Scientist: The target is chorismate mutase from Silvanigrellaceae: MKKTILSFLLVLSFPSVYACSDHESASNNIKHEKTEKCEDLNCVRKHIDEINKEIISLLAKRMEYVNLAGEIKLKNNIATAYDKKRSDHVVDTAEEFGKSKGLPEGFTKSVFQVIVDKSAENEQKNMDQVKVKK

The starting nanobody, numbered sequentially along its chain, is: QVQLQESGGGLVQAGGSLRLSCKASGITVSRHRMTWYRQAPGKERELVALILRIGFTNTVDSVKGRFTISRDNVQNTVYLEMNNLKPEDTAVYYCNAFDYNKRENYWGQGTQVTVSS

In silico complex, binder last:
């Protein structure tokens, strides 16, 4: 099969530049950026900035479902957003998954505790806005 | 920008019926929590009825069985069907849309409902 567009001119002159187009199997569960070499701090920070955007996008998506959960709670006459058993399960599950991905012990737990607590606060505020007065 | 335009208010005799409309532009009613509020002279604005994005509806006890909220996603409009109207239902009725992402409320200018005894 023809190599992808590895810059036809570069293939003719510089076969060793294939590192930019290679498939590094060591990065199977990591995005392509993990195989990219950085030689200075600015390069590293640029990659971190891009990853931060992805994290924020996923937090926004997660919040959409938290707000839907709040609406389902309202439908089912449940006035309280926070559920300790569910919250503990989410945090504990996140910690175990984070460790399986090589994150330091306690890292994912601390992060998800904040995510869960802040999400429940926001969910409660939204539910309280439509509390029917007696 | 976002606009909510209420219509359908007016003067009606006790026991009568009205249908209020809230036509939205700049937002999609099915993607917002939509609410009717009312405010009588000298009183605080009070919630009357709501329809959640998931389609669940609810009304306050004082109008339960008499008022029905609904929405038409094609017309981008929310309705309040008001039956068996009473003088205490006299108020300015406001449409509200809540944007969960921005945590912002959008208000219409209101429509007057007057129920004569």
């Amino acid at each position: 099969m023809k190599k992808t567009i590895l810059s036809f001119l570069l293939v003719l002159s510089f076969p060793s530049v294939y590192a930019c187009s290679d498939h590094e199997s060591a990065s199977n569960n990591i995005k392509h950026e993990k195989t990219e070499k950085c030689e200075d701090l600015n390069c590293v920070r640029k990659h971190i900035d891009e990853i931060n955007k992805e994290i924020i996008s996923l937090l926004a998506k997660r919040m959409e479902y938290v707000n839907l959960a709040g609406e389902i709670k309202l439908k089912n006459n449940i006035a309280t957003a926070y559920d300790k058993k569910r919250s503990d399960h989410v945090v504990d599950t996140a910690e175990e998954f984070g460790k399986s991905k090589g994150l330091p012990e306690g890292f994912t737990k601390s992060v998800f505790q904040v995510i869960v607590d802040k999400s429940a606060e926001n969910e409660q505020k939204n539910m309280d806005q439509v509390k029917v007065k007696k | 920008q976002v606009q909510l335009q209420e219509s359908g208010g007016g003067l009606v005799q006790a026991g009568g019926s009205l249908r209020l409309s809230c036509k939205a532009s700049g937002i999609t009613v099915s993607r917002h929590r939509m609410t009717w509020y009312r405010q009588a002279p000298g009183k605080e604005r009070e919630l009357v009825a709501l329809i959640l994005r998931i389609g669940f509806t609810n009304t306050v006890d004082s109008v339960k069985g008499r008022f029905t909220i609904s929405r038409d996603n094609v017309q981008n409009t929310v309705y309040l069907e008001m039956n068996n109207l009473k003088p205490e239902d006299t108020a300015v009725y406001y449409c509200n849309a809540f944007d969960y992402n921005k945590r912002e409320n959008y208000w219409g200018q209101g429509t007057q409902v007057t129920v004569s005894s």

Colleague: Every structure and binding outcome here is a computer prediction, not a measurement.

Scientist: The first mutant combines L52W and F56Q in CDR2 with Y100H in CDR3. The binder's Leu52 rests against target Glu71 and Leu74, and Phe56 against Lys75. Its Tyr100 touches target Asn67 and Asn126 and hydrogen-bonds to Glu71. What happens?

Colleague: Predicted binding is much weaker, with no reliable placement on the target. Three contact residues change at once, so none can be singled out.

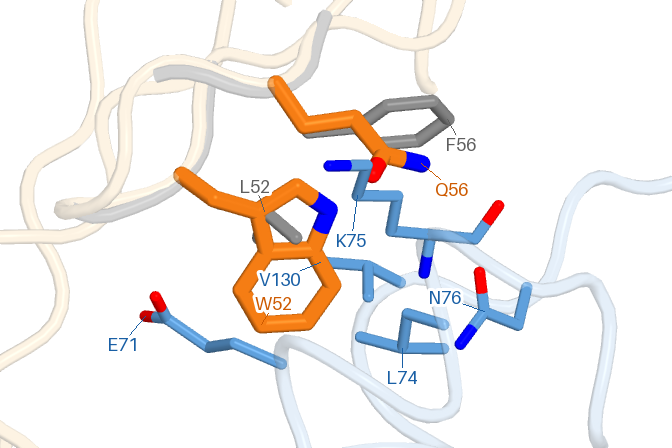
L52W and F56Q overlaid on the parent's pose near target Glu71, Leu74 and Lys75, with old side chains gray, new ones orange and target residues blue. Only one of the repeated predictions is pictured each time, with dashes for its possible hydrogen bonds; the text counts only contacts that most of the models share.

Scientist: What about R103T? This CDR3 arginine hydrogen-bonds to target Asn122 and Asn126.

Colleague: It ranks lower than the parent, and its pose is uncertain. Threonine may be too short to reach those asparagines.

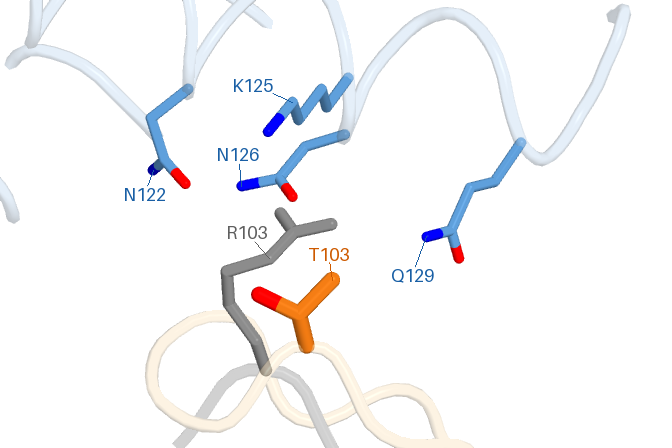
R103T beside target Asn122, Lys125 and Asn126.

Scientist: And I54T in CDR2? Ile54 lies against target Glu71, Ile72 and Lys75, and its backbone hydrogen-bonds to Glu71.

Colleague: That is a large predicted loss, without a dependable pose. A smaller, polar side chain probably covers that patch poorly.

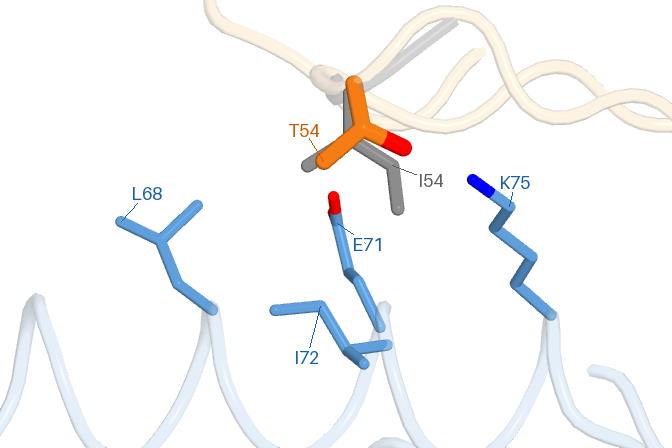
I54T overlaid on the parent's pose near target Glu71, Ile72 and Lys75.

Scientist: Next door is R53I. Arg53 meets target Glu71 through packing, a salt bridge and a backbone hydrogen bond.

Colleague: Predicted affinity is higher, and this becomes the parent. Ile53 gives up the salt bridge but keeps the other Glu71 contacts and adds target Leu68. Covering that leucine may be worth more than a charge pair that competes with water.

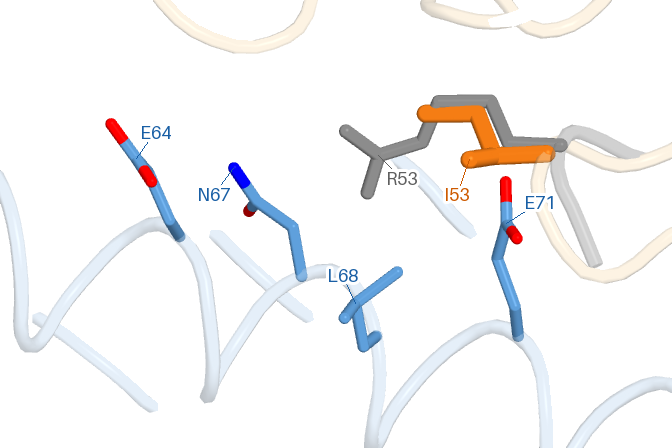
R53I beside target Leu68 and Glu71.

Scientist: Now take R33Q, Y100M and N105Q. In CDR1, Arg33 hydrogen-bonds to target Gln129 and the Asn126 backbone, and touches Val130. The binder's Tyr100 spans target Asn67, Glu71 and Asn126, while Asn105 in CDR3 only grazes Gln129.

Colleague: The mutant ranks far lower and finds no convincing pose. Losing the arginine's or tyrosine's hydrogen bonds could explain it, but the effects can't be separated.

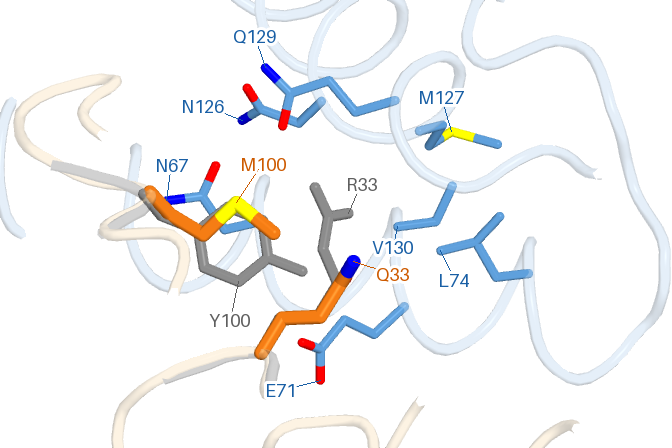
Y100M and R33Q overlaid on the parent's pose near target Glu71, Asn126 and Gln129.

Scientist: How about R33E, L50R and F56L? Arg33 has those same contacts, Leu50 in CDR2 touches target Val130, and Phe56 meets target Lys75.

Colleague: Together they are expected to reduce affinity sharply, and the placement is unreliable. Glutamate can't donate arginine's hydrogen bonds, and a charge may sit badly against valine, though neither swap is isolated.

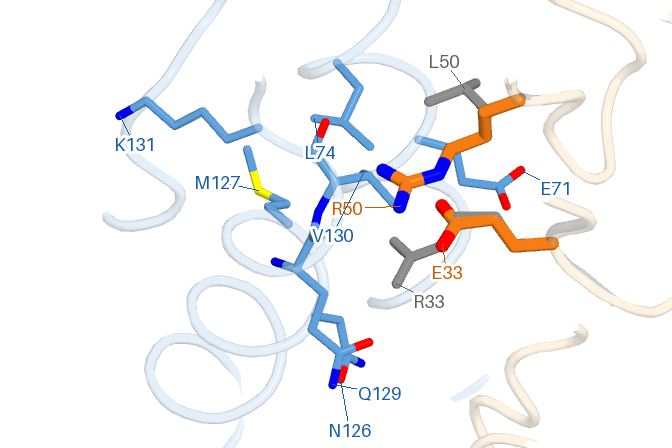
R33E and L50R overlaid on the parent's pose near target Asn126, Gln129 and Val130.

Scientist: Then come H32V, F56W and N58K. His32 in CDR1 and Asn58 in CDR2 have no lasting target contact, while Phe56 lies against target Lys75.

Colleague: Predicted binding is stronger, so all three carry forward. Trp56 stays on target Lys75, Lys58 reaches target Val132, and Val32 makes no steady contact. The binder's Tyr100 gains a backbone hydrogen bond with target Asn126, while Leu47 and Leu50 leave Val130 and Ile54 leaves Lys75. A broader ring may suit lysine's carbon chain, but the credit belongs to the set.

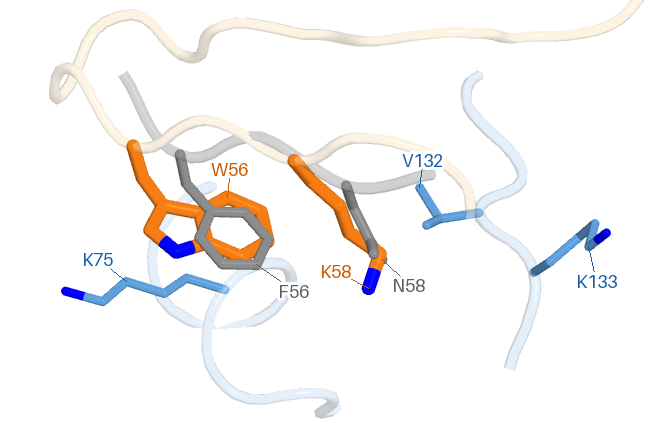
F56W and N58K beside target Lys75 and Val132.

Scientist: What of F98T, Y100F and N101G, all in CDR3? Phe98 covers target Asn126 and Gln129, Tyr100 hydrogen-bonds to target Glu71 and Asn126, and Asn101 to target Asn67.

Colleague: Predicted affinity is far lower. Thr98 just brushes Gln129, Phe100 keeps the ring's packing without the hydrogen bonds, and Gly101 loses contact. Those losses probably add up, in unknown shares.

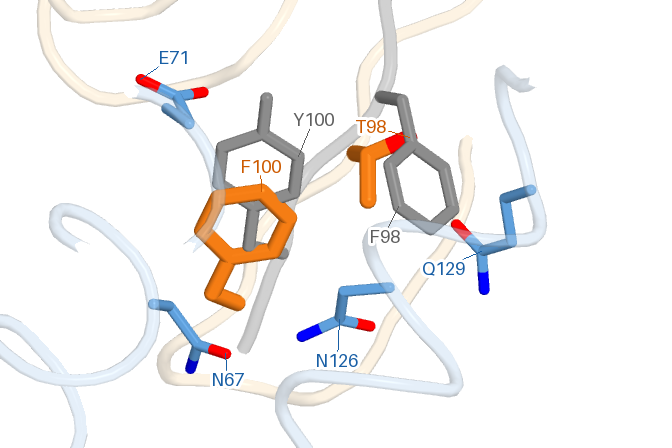
Y100F and F98T beside target Glu71, Asn126 and Gln129.

Scientist: And D99I? Asp99 sits in CDR3 with no stable target contact.

Colleague: It brings a predicted gain and becomes the parent. Ile99 stays off the target too. Elsewhere the binder's Leu47 and Leu50 return to target Val130 and Val60 meets Val132, while Tyr100 loses its backbone bond with Asn126. The effect may be indirect, perhaps through loop shape.

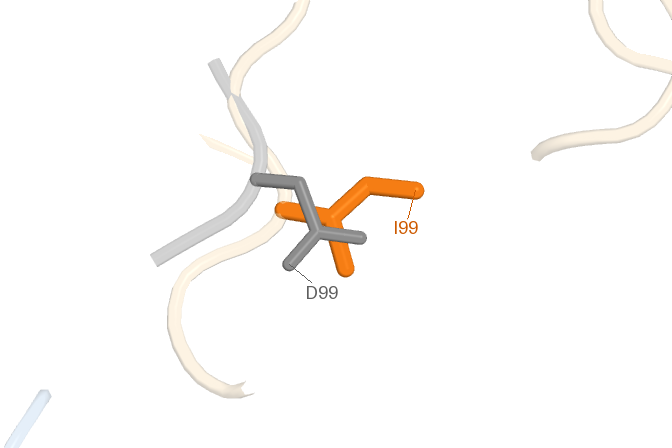
D99I, with no target residue close enough to draw.

Scientist: What does E104K do? Glu104, also in CDR3, has no regular target partner.

Colleague: Predicted binding is essentially unchanged, and the parent stays. Lys104 finds no partner either, so the charge here seems to matter little.

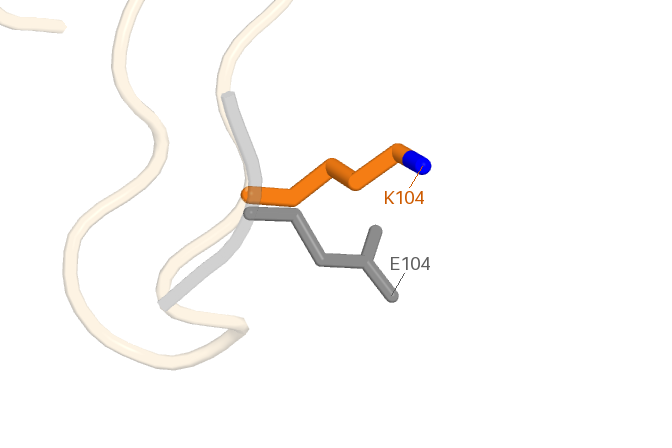
E104K, with no target residue nearby.

Scientist: And T28A? Thr28 in CDR1 makes no sustained contact with the target.

Colleague: It ranks about level and isn't kept. Alanine also stays clear, so the interface probably has nothing to lose there.

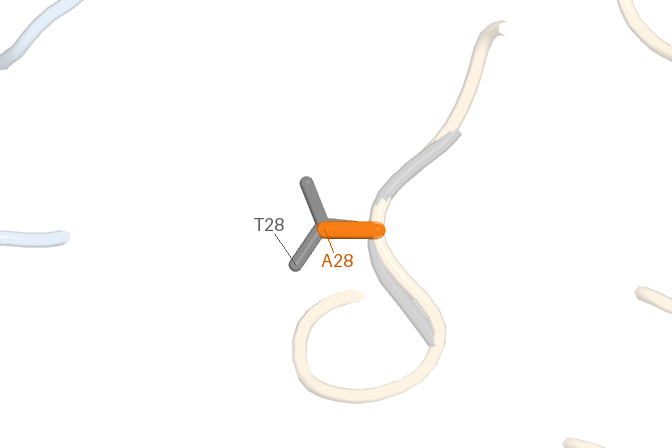
T28A, with the old binder overlaid on the new pose and no target residue nearby.

Scientist: What about Y100S alone? Tyr100 lies across target Asn67, Glu71 and Asn126, with a hydrogen bond to Glu71.

Colleague: Predicted binding is weaker. Ser100 hydrogen-bonds to Asn67 and makes a backbone bond with Asn126, but loses Glu71 entirely. These bonds apparently can't replace a large ring that carries a hydroxyl out to the glutamate.

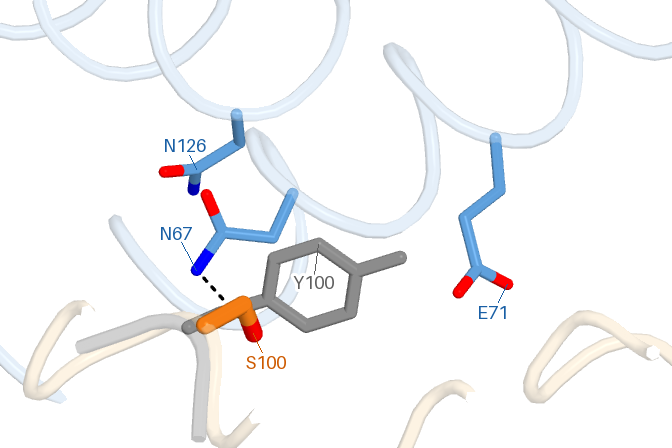
Y100S beside target Asn67, Glu71 and Asn126.

Scientist: How does I54V fare? Ile54 now touches target Glu71 and Ile72, with its backbone bond to Glu71.

Colleague: Predicted affinity falls steeply. Val54 keeps the backbone bond but loses both packing contacts. Valine is just one carbon smaller, so being hydrophobic seems insufficient without isoleucine's reach.

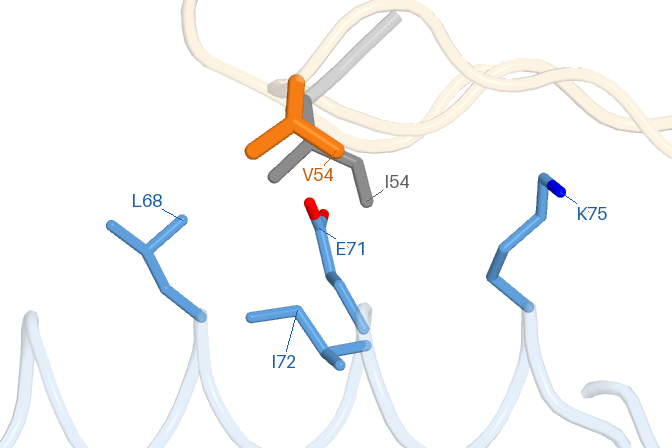
I54V beside target Glu71 and Ile72.

Scientist: And W56Y, where the tryptophan rests on target Lys75?

Colleague: The prediction is much the same, and Trp56 stays. Tyrosine meets Lys75 too, suggesting that either ring will serve.

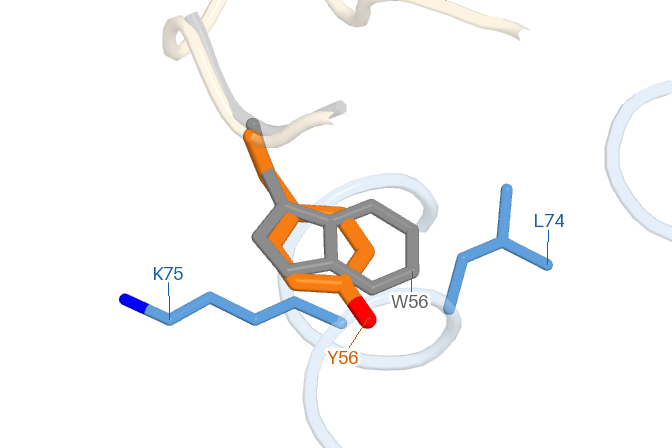
W56Y beside target Leu74 and Lys75.

Scientist: Consider R103Q. In this parent, Arg103 hydrogen-bonds to target Asn122 and sits near the like charge of target Lys125.

Colleague: It ranks about even, so arginine remains. Gln103 keeps the Asn122 bond and lies against Lys125 without the repulsion. The binder's Asn105 gains a bond to target Gln129, while Val60 leaves Val132 and Asn101 leaves Met63. Given the threonine result, a long hydrogen-bonding side chain may matter more than charge.

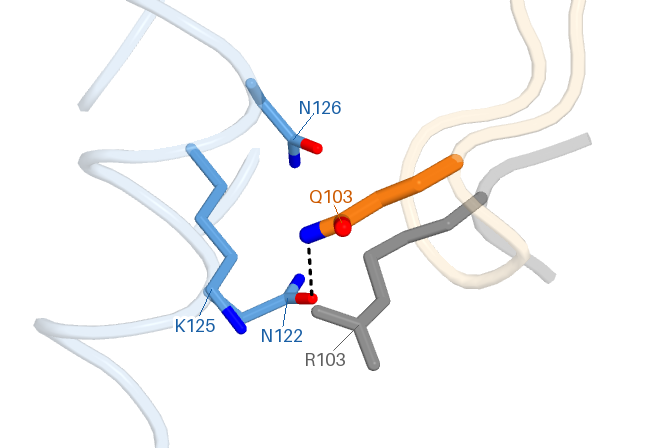
R103Q beside target Asn122 and Lys125.

Scientist: What does I54T do in this parent, with Ile54 against target Glu71 and Ile72?

Colleague: There is again a large predicted loss. Thr54 keeps the backbone bond and adds a hydrogen bond to Glu71, but the packing goes. The binder shifts, and Ile53 leaves target Leu68. The extra bond apparently can't make up for the hydrophobic fit.

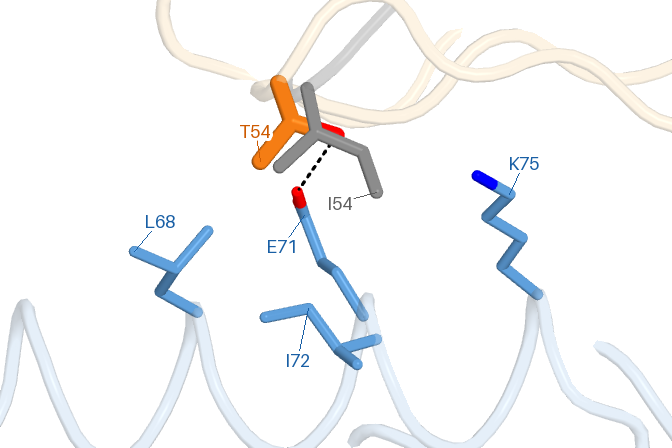
I54T beside target Leu68, Glu71 and Ile72.

Scientist: And I54R, at that same contact with target Glu71 and Ile72?

Colleague: Predicted binding is far weaker. Arg54 touches target Leu68 instead and loses the backbone bond to Glu71. The binder moves, Trp56 meets target Leu68 and Ile72, and Arg33 loses its bond to target Gln129. With smaller and larger replacements both ranking far lower, the site seems to favor isoleucine's particular shape.

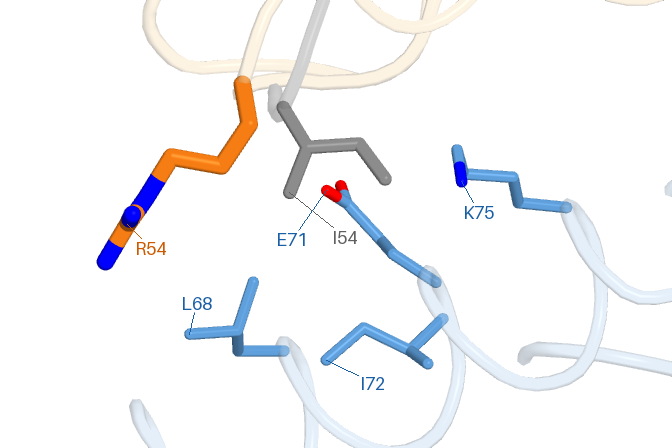
I54R beside target Leu68, Glu71 and Ile72.

Scientist: What about S30N, N101S and E104K? Ser30 in CDR1 and Glu104 have no steady target contacts, while Asn101 touches target Met63 and hydrogen-bonds to Asn67.

Colleague: Predicted affinity holds roughly steady, and the parent stays. None of the new residues keeps a target contact, so Asn101's contacts look dispensable, at least in this combination.

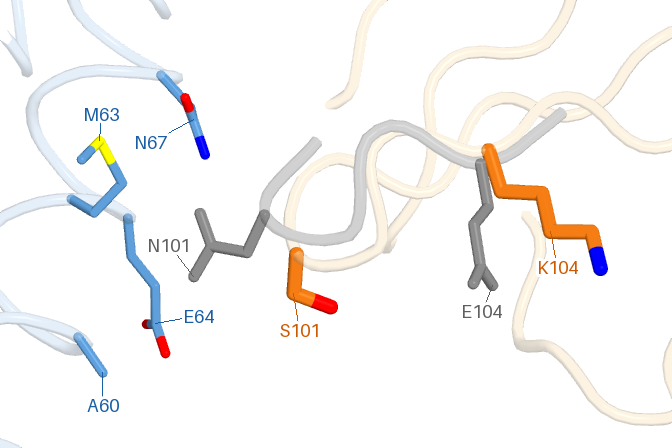
N101S and E104K, shown with target Met63 and Asn67.

Scientist: Which design is best overall?

Colleague: The one carrying H32V, R53I, F56W, N58K and D99I. It ranks far higher than the start, with moderate confidence in its predicted interface: QVQLQESGGGLVQAGGSLRLSCKASGITVSRVRMTWYRQAPGKERELVALILIIGWTKTVDSVKGRFTISRDNVQNTVYLEMNNLKPEDTAVYYCNAFIYNKRENYWGQGTQVTVSS

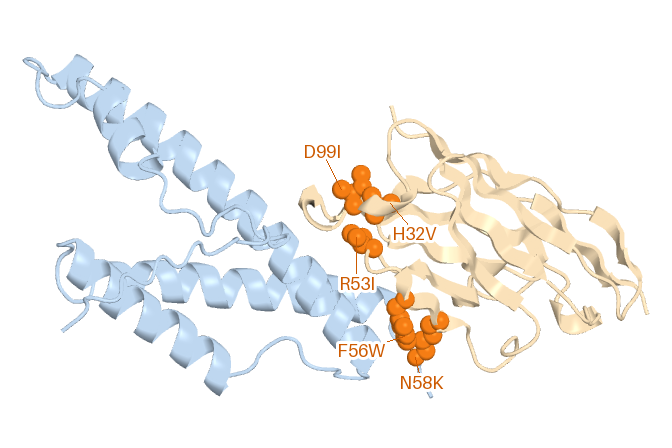
The final complex, with the target pale blue, the binder pale orange and side chains that differ from the start as orange spheres.

Scientist: So what does this target want from a binder?

Colleague: The predictions favor hydrophobic cover for the target helix carrying Leu68, Glu71 and Ile72. That means isoleucine at binder positions 53 and 54, with backbone hydrogen bonds to Glu71, and tryptophan or tyrosine at 56 against target Lys75. In CDR3 they favor Tyr100 reaching target Glu71, a long hydrogen-bond donor at 103 for target Asn122, and isoleucine over aspartate at 99.

The binder's Arg33 and Phe98 hold target Asn126 and Gln129, Leu52 meets Leu74, and Leu47, Leu50 and Val60 cover Val130 and Val132. These look worth keeping, though none is changed alone. The same goes for binder Asp61, which forms a salt bridge with target Lys134.

Binder positions 28 and 104 appear tolerant. The predictions argue against shrinking the side chain at 54 or making it polar or charged, against short side chains at 100 and 103, and against replacing several main contact residues at once.